# Antibody Fv designs against a MarR family regulator

The target is a MarR family winged helix-turn-helix transcriptional regulator from Micrococcaceae.

Target sequence: MATPQDRQLVDQWRGIQSTYFRTAAAIDRALESKFSIGLTEFEILDLVAESTDAACRMKQLGERTPMTQSAMSKVVDRLDKAGLISRQSCEDDRRSLFLELTDAGRALHREAAIEHRALLRENLGND

Starting Fv, with the heavy chain (HC) and light chain (LC) each numbered sequentially: VH: EVQLLESGGGLVQPGGSLRLSCAASGFDLGSYMMSWVRQAPGKGLEWVSAIFPGRERTYYADSVKGRFTISRDNSKNTLYLQMNSLRAEDTAVYYCAKDGKKSNDLDFWGQGTLVTVSS VL: DIVMTQSPDSLAVSLGERATINCKSSQSLQDDYKPINLLAWYQQKPGQPPKLLIYWASTRASGVPDRFSGSGSGTDFTLTISSLQAEDVAVYYCQQTYSLKLTFGQGTKVEIK

The predicted pose of the binder on its target:
């Protein structure tokens, strides 16, 4: 039997889920319409962009996202094919491959991040 | 080797239409940003349009937006520019060019095709 | 749109002397993520398509002679030909690559003398 505290936790959880799915859908629609990328692609692009002074390896990227490595690898492959990121050899470790934004990836991320953050404010601002 | 060959230019009346083609060889056109750049007789370079790899992301100069459509057929390794509602000021040599993939500068250019819009 | 303005419109320089071409953008071309500037330089000889000389403001393209160099940052950029050769007679264009609308400067004609 659910206690009043358990009912409150379930309601809280369902609120979080509703906010997430609604917000994610709004962002995904806007990014697809304006930039021809989905939310998942943008989130990976955004994480690569945070590594401005250091190369972003696949392993380090996987530690910063709830995605499986398989799902993340597929997103990275789509971004590479789209010309938004590239895989580069590290100068100090030529066996390692790093992810970088291309000129196109940086230009797109600059505009898409504005849209992304605006939609986050709009949908999460009802804190 | 890398080659870009434009075709489809010619004489057309104002309000008319032309379709330019750019046949690429020596590289996979679908993997690069491709641009059209034009140059009116005796004038400077004017960027016209670009198309990016993957899902078709396209960009246009304001002077041609709504009248010109950039596209490509990756199976034919060919870039296109559909030009509608042509005006006298669209008279120019039209160049096809590709970027360096990581950088958006235009590292290879075709020889160009002349479009003349005249009554 | 980002407006690119070159100066001078034309330039006459003796063989072996330094030629300097300026390009100014209506906004900063400094990349938001890397310490690079998103500007390219092109050379166009009569009857030929343009040829890339410099990208990212200061990186020479493959096969470009050492006498060509690019410098500057933000809104102010310079192409320098350290010792002008006869084959360098051309029109030179700058282009911003910061925006995905890749606008050009109006061109600078370089002549001997």
């Amino acid at each position: 039997m659910a206690t009043p505290q358990d009912r409150q936790l379930v309601d809280q959880w369902r609120g979080i889920q509703s906010t997430y799915f609604r917000t994610a859908a709004a962002i995904d629609r806007a990014l697809e319409s304006k930039f021809s990328i989905g939310l998942t692609e943008f989130e990976i692009l955004d994480l690569v962009a945070e590594s401005t002074d250091a190369a972003c390896r696949m392993k380090q990227l996987g530690e910063r996202t709830p995605m499986t490595q398989s799902a993340m690898s597929k997103v990275v492959d789509r971004l590479d094919k789209a010309g938004l990121i590239s895989r580069q050899s590290c100068e100090d470790d030529r066996r390692s491959l790093f992810l970088e934004l291309t000129d196109a990836g940086r230009a797109l991320h600059r505009e898409a991040a504005i849209e992304h953050r605006a939609l986050l404010r709009e949908n999460l601002g009802n804190d | 080797e890398v080659q870009l060959l434009e075709s489809g230019g010619g004489l057309v009346q104002p309000g008319g239409s032309l379709r330019l083609s750019c046949a690429a060889s020596g590289f996979d056109l679908g993997s690069y940003m491709m641009s059209w750049v034009r140059q009116a007789p005796g004038k400077g370079l004017e960027w016209v349009s670009a198309i990016f790899p993957g899902r078709e992301r396209t960009y246009y100069a304001d002077s041609v937006k709504g009248r010109f459509t950039i596209s490509r057929d990756n199976s034919k390794n060919t870039l296109y520019l559909q030009m509608n509602s042509l005006r006298a000021e669209d008279t120019a040599v039209y160049y096809c060019a590709k970027d360096g993939k990581k950088s958006n500068d235009l590292d290879f250019w075709g020889q160009g095709t002349l479009v003349t819009v005249s009554s | 749109d980002i407006v690119m303005t070159q100066s001078p419109d034309s330039l006459a320089v003796s063989l072996g002397e330094r030629a300097t071409i300026n390009c100014k953008s209506s906004q900063s071309l400094q990349d938001d993520y890397k310490p690079i500037n998103l500007l390219a330089w092109y050379q166009q000889k009569p009857g030929q398509p343009p040829k890339l000389l410099i990208y990212w403001a200061s990186t020479r393209a493959s096969g470009v002679p050492d006498r060509f160099s690019g410098s500057g940052s933000g809104t102010d950029f310079t192409l320098t030909i350290s010792s002008l050769q006869a084959e360098d007679v051309a029109v030179y264009y700058c282009q911003q690559t910061y925006s995905l609308k890749l606008t050009f400067g109006q061109g600078t004609k370089v002549e001997i003398k």

All structures and binding outcomes here are computed predictions, not measurements.

## Design 1: LC L102F

In simulations of the complex, the LC L102F variant is predicted to bind more favorably than the starting Fv, which is the first reference. Neither leucine nor phenylalanine at this CDR-L3 position keeps a stable contact with the target. Nearby, LC Y33 comes to rest against target R110, while LC Y98 loses a hydrogen bond to it. The larger ring may adjust how the loops sit, but the contacts do not explain the gain. LC L102F is carried forward in the new reference.

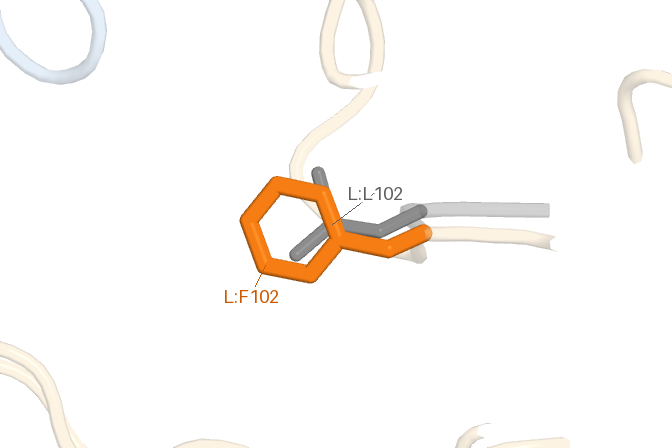
LC L102F, with the old side chain in gray and the new one in orange; target residues, blue in the close-ups, are too distant to appear here. The close-ups each come from a single predicted structure, whose polar contacts are dashed; only those that persist from model to model count as bonds in the text.

## Design 2: HC R55I and LC S99T

One would expect the variant with HC R55I and LC S99T to bind more weakly than the reference. In CDR-H2, HC R55 forms salt bridges with target E32 and E41 and lies against target S36. Isoleucine has no charge and finds no lasting partner here, and the neighboring HC R57 loses its hold on target A82 and L108. LC position 99 has no stable target contact before or after. The lost CDR-H2 contacts are a plausible cause, although the substitutions are not separated. Neither is kept.

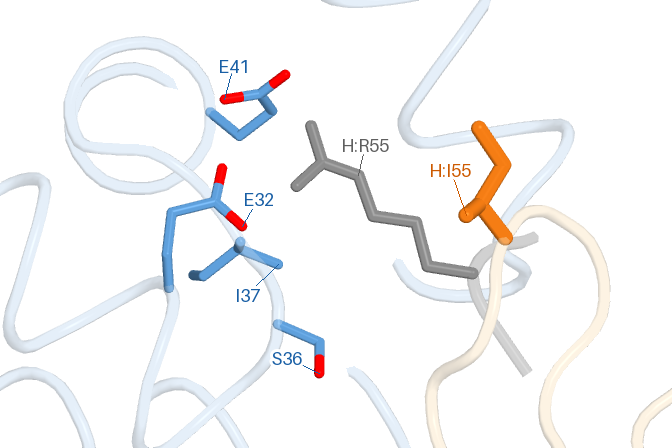
HC R55I with target E32, S36, I37 and E41.

## Design 3: HC G54D and LC L38F

Benchmarked against the reference, the variant with HC G54D and LC L38F ranks about equally for predicted binding. Both substitutions firm up glancing contacts: the CDR-H2 aspartate meets target A82, and the CDR-L1 phenylalanine lies against target D103 and R106. HC R57 meanwhile moves its hydrogen bond from the backbone of target A82 to that of S36 and leaves target L108. Gains and losses may cancel, and the reference stays.

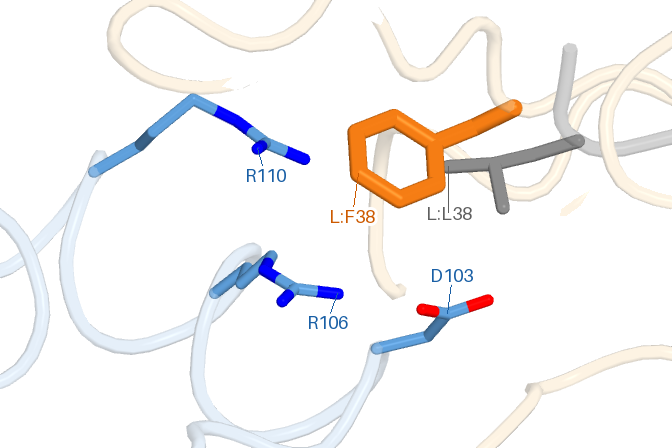
LC L38F with target D103, R106 and R110.

## Design 4: HC R55I and HC R57L

The variant with HC R55I and R57L is predicted to gain affinity over the reference. It gives up the salt bridges of HC R55, along with the contacts of HC R57 to target S36, L84, L108 and the A82 backbone. In their place, HC I55 sits against target A82 and HC L57 against target F35. HC F52 also reaches target L84, and the HC E56 backbone hydrogen-bonds to target S36.

HC I55 thus finds a partner that it lacks in design 2. This suggests that its value depends on its neighbor, with two compact nonpolar residues letting the loop settle onto a largely hydrophobic patch. Both substitutions join the reference.

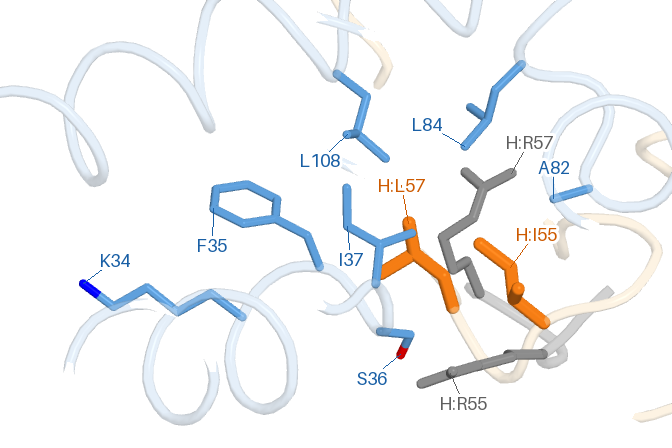
HC R55I and R57L with target residues including F35, S36, A82, L84 and L108.

## Design 5: LC L38G and LC L100S

For the variant with LC L38G and L100S, computed affinity is far lower than for the reference. LC L100 in CDR-L3 covers target A107 and L108, and serine trades that nonpolar contact for a hydrogen bond to target E111. Glycine at LC 38 removes a light touch on target D103 and R106. Elsewhere in CDR-L1, contacts with target R106, H109 and R110 give way to others with E50 and S51. Lost hydrophobic burial and a looser loop could each contribute. Both substitutions are dropped.

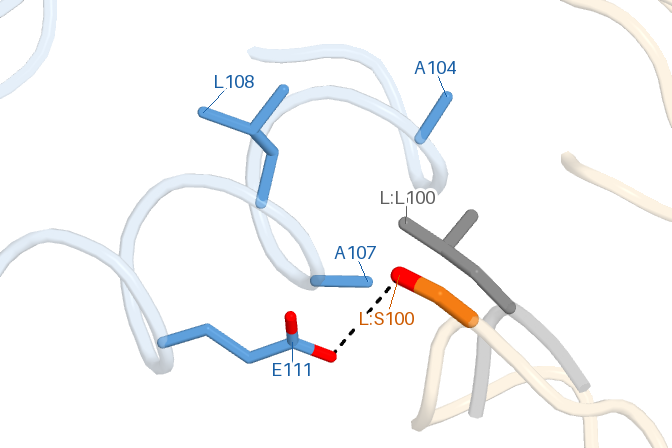
LC L100S with target A104, A107, L108 and E111.

## Design 6: LC D31E and LC S99T

In the modelled complex, the variant with LC D31E and S99T is expected to bind less favorably than the reference. The longer acid in CDR-L1 keeps the salt bridges to target R106 and R110, and the CDR-L3 threonine only grazes target A107. However, LC D32 loses its salt bridge to target R110, and LC Y33 loses contact with target R106 and its hydrogen bond to H109. These indirect losses may be the cost, but either substitution could cause them. The reference is unchanged.

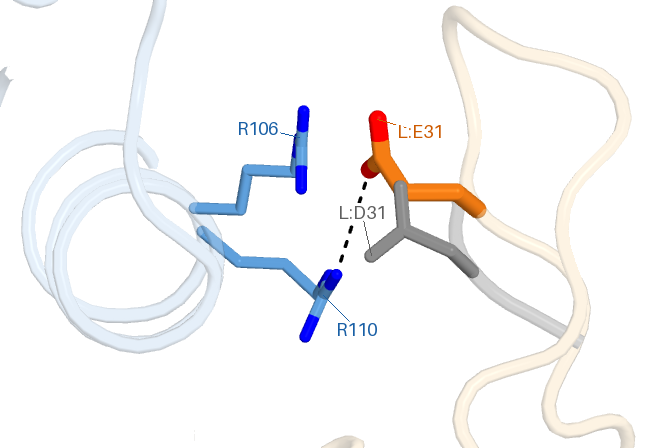
LC D31E with target R106 and R110.

## Design 7: HC K102I

One would expect the HC K102I variant to bind about as tightly as the reference. This CDR-H3 residue hydrogen-bonds to target D103 from backbone to backbone, and isoleucine preserves that bond. The lysine charge therefore seems to add little. The reference retains HC K102.

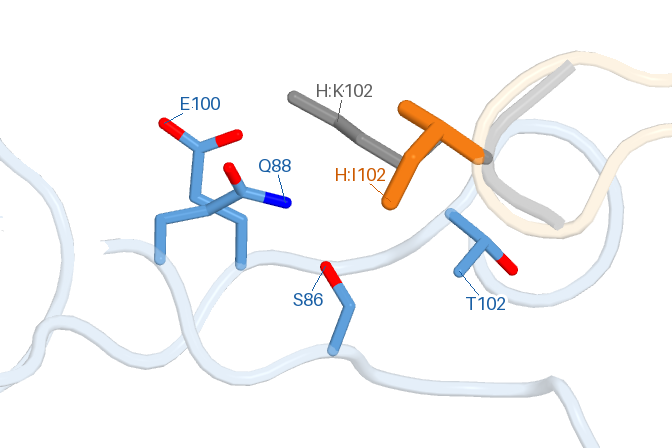
HC K102I with target S86, Q88, E100 and T102.

## Design 8: HC D99H and LC D31E

Set against the reference, the variant with HC D99H and LC D31E ranks higher for predicted binding. HC position 99, in CDR-H3, has no stable target contact as either residue. LC E31 keeps the salt bridge to target R110 and still touches R106, though without a salt bridge. In CDR-H2, HC L57 now reaches target L108, and HC Y59 both touches and hydrogen-bonds to target E111.

As in design 6, the LC D32 salt bridge and the LC Y33 hydrogen bond disappear. The opposite outcomes could reflect an indirect benefit of HC D99H, a cost of LC S99T, or both, since none of these substitutions is tested alone. HC D99H and LC D31E enter the reference together.

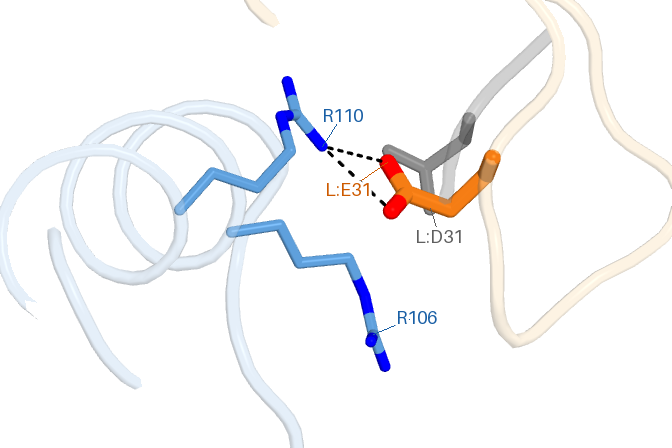
LC D31E beside target R106 and R110.

## Design 9: HC F52Y and LC K34R

The variant with HC F52Y and LC K34R is predicted to lose a great deal of affinity relative to the reference. The CDR-H2 tyrosine keeps the phenylalanine's contacts with target L84 and A104, adding L108 and a hydrogen bond to the A104 backbone. In CDR-L1, arginine behaves like lysine, pairing with target E100 while close to the positive R106. Yet HC L57 loses target L108, and HC Y59 loses target E111. The added hydroxyl may displace these neighbors, though the arginine cannot be cleared. Neither substitution is kept.

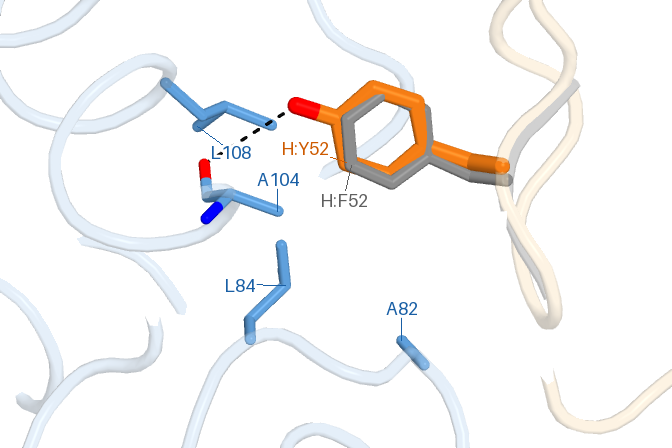
HC F52Y with target A82, L84, A104 and L108.

## Design 10: HC F52P

In simulations, the HC F52P variant is predicted to bind less favorably than the reference. Proline only brushes target A82, abandoning the contacts with target L84 and A104. HC L57 and Y59 again lose target L108 and E111. Proline is probably too small to cover this patch, and its constrained backbone may reshape the loop. HC F52 stays.

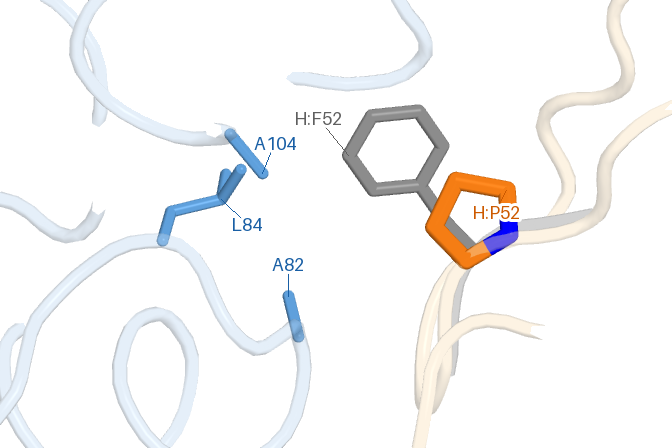
HC F52P with target A82, L84 and A104.

## Design 11: HC L57F

Predicted affinity for the HC L57F variant is lower than for the reference. The ring keeps leucine's contacts with target F35 and L108 and adds target K34, but HC Y59 no longer nestles against target E111. The extra bulk may disturb the neighboring fit more than it helps. The reference keeps leucine.

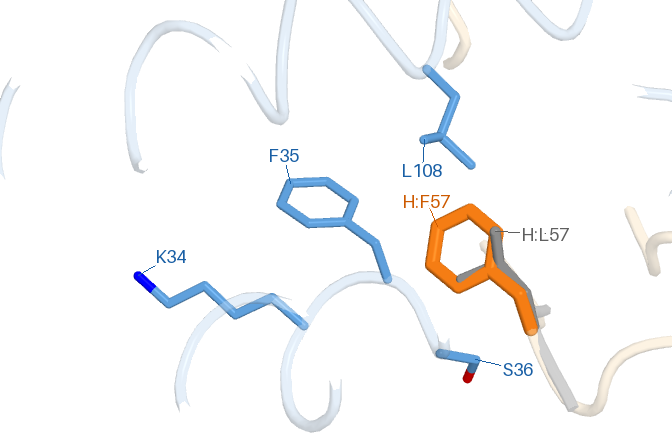
HC L57F with target K34, F35, S36 and L108.

## Design 12: HC K102I and LC Y33I

One would expect the variant with HC K102I and LC Y33I to bind about as tightly as the reference. HC I102 loses lysine's contact with target S86 but holds the backbone bond to target D103. In CDR-L1, tyrosine's contact with target A49 becomes a faint touch on A49, S51 and R106, while LC E31 gains a salt bridge to target R106. Neither original side chain appears essential in this setting. The reference stands.

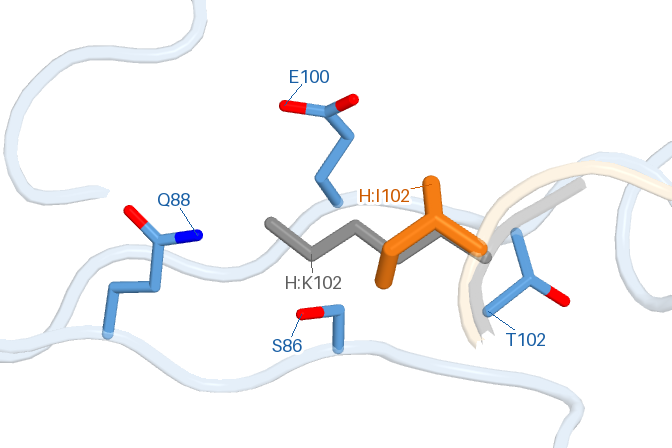
HC K102I beside target S86, Q88, E100 and T102.

## Design 13: HC L57Y and LC L100Q

Benchmarked against the reference, the variant with HC L57Y and LC L100Q ranks far lower for predicted binding. Tyrosine still meets target F35 and L108, but glutamine retains only target A107 and lets go of L108. HC Y59 also loses target E111. The result is consistent with a cost of bulk at HC 57, as in design 11, and of polarity at LC 100, as in design 5, though their shares are unknown. Both are discarded.

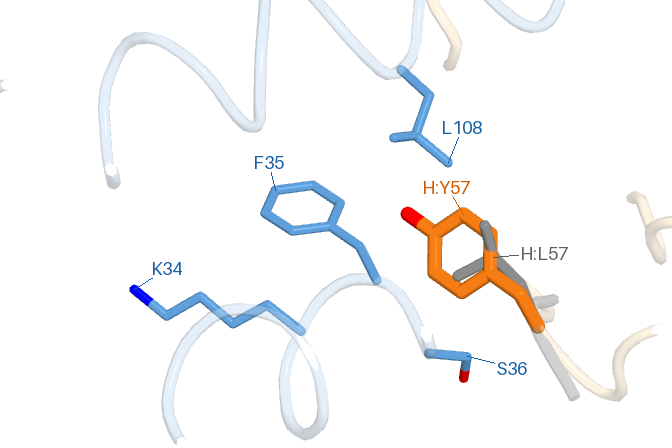
HC L57Y with target K34, F35, S36 and L108.

## Design 14: LC L38M

The LC L38M variant is predicted to keep roughly the affinity of the reference. Methionine, similarly sized and nonpolar, rests against target D103 as leucine does. The HC N104 backbone gains a hydrogen bond to target D103, while LC K34 loses its salt bridge to target E100, perhaps an even trade. Leucine is retained.

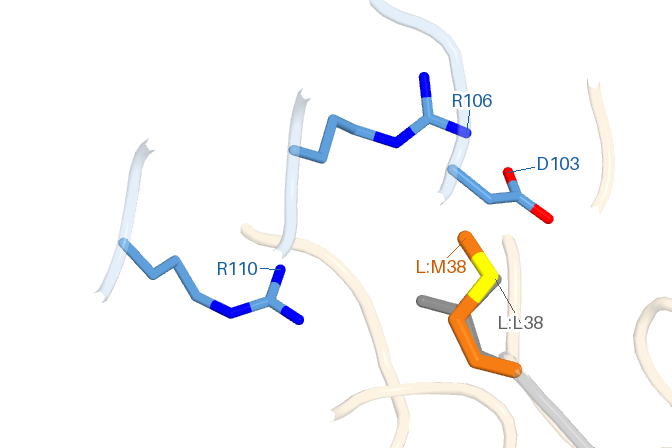
LC L38M with target D103, R106 and R110.

## Final design: HC R55I, R57L and D99H with LC D31E and L102F

Design 8 is the best overall. Its predicted binding is far better than that of the starting Fv, and its interface is modelled with confidence.

Final sequence: VH: EVQLLESGGGLVQPGGSLRLSCAASGFDLGSYMMSWVRQAPGKGLEWVSAIFPGIELTYYADSVKGRFTISRDNSKNTLYLQMNSLRAEDTAVYYCAKHGKKSNDLDFWGQGTLVTVSS VL: DIVMTQSPDSLAVSLGERATINCKSSQSLQEDYKPINLLAWYQQKPGQPPKLLIYWASTRASGVPDRFSGSGSGTDFTLTISSLQAEDVAVYYCQQTYSLKFTFGQGTKVEIK

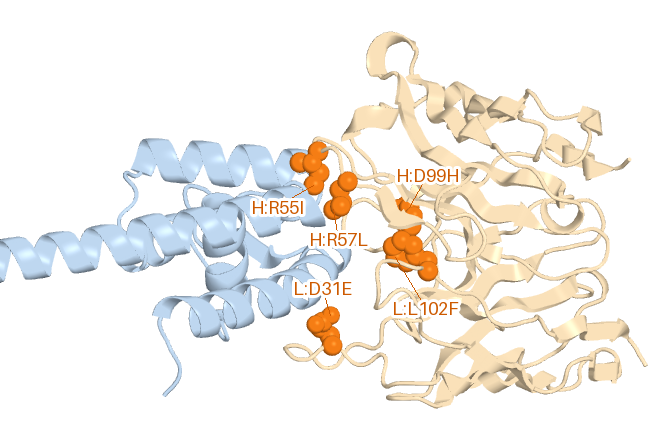
The whole final complex, with the target in pale blue, the binder in pale orange and the side chains that differ from the start as orange spheres.

The predictions favor well-fitted nonpolar side chains over target F35, A82, L84, A104, A107 and L108: phenylalanine at HC 52, isoleucine at HC 55 paired with leucine at HC 57, and leucine at LC 100. Polar contacts surround this patch. An acid at LC 31 pairs with target R110, while LC W56 and the HC 102 backbone hold target D103. HC Y59 against target E111 looks worth preserving, since that contact erodes in every design predicted to be weaker after design 8, although design 5 suggests that its hydrogen bond alone is not enough.

HC H99 and LC F102 belong to the favored design without stable target contacts of their own. HC 102 and LC 33 appear to tolerate isoleucine, and LC 38 other large nonpolar residues. The predictions disfavor proline at HC 52 and phenylalanine at HC 57. On the evidence of paired substitutions only, they also argue against polar residues at LC 100, tyrosine at HC 52 or 57, and LC K34R, L38G and S99T.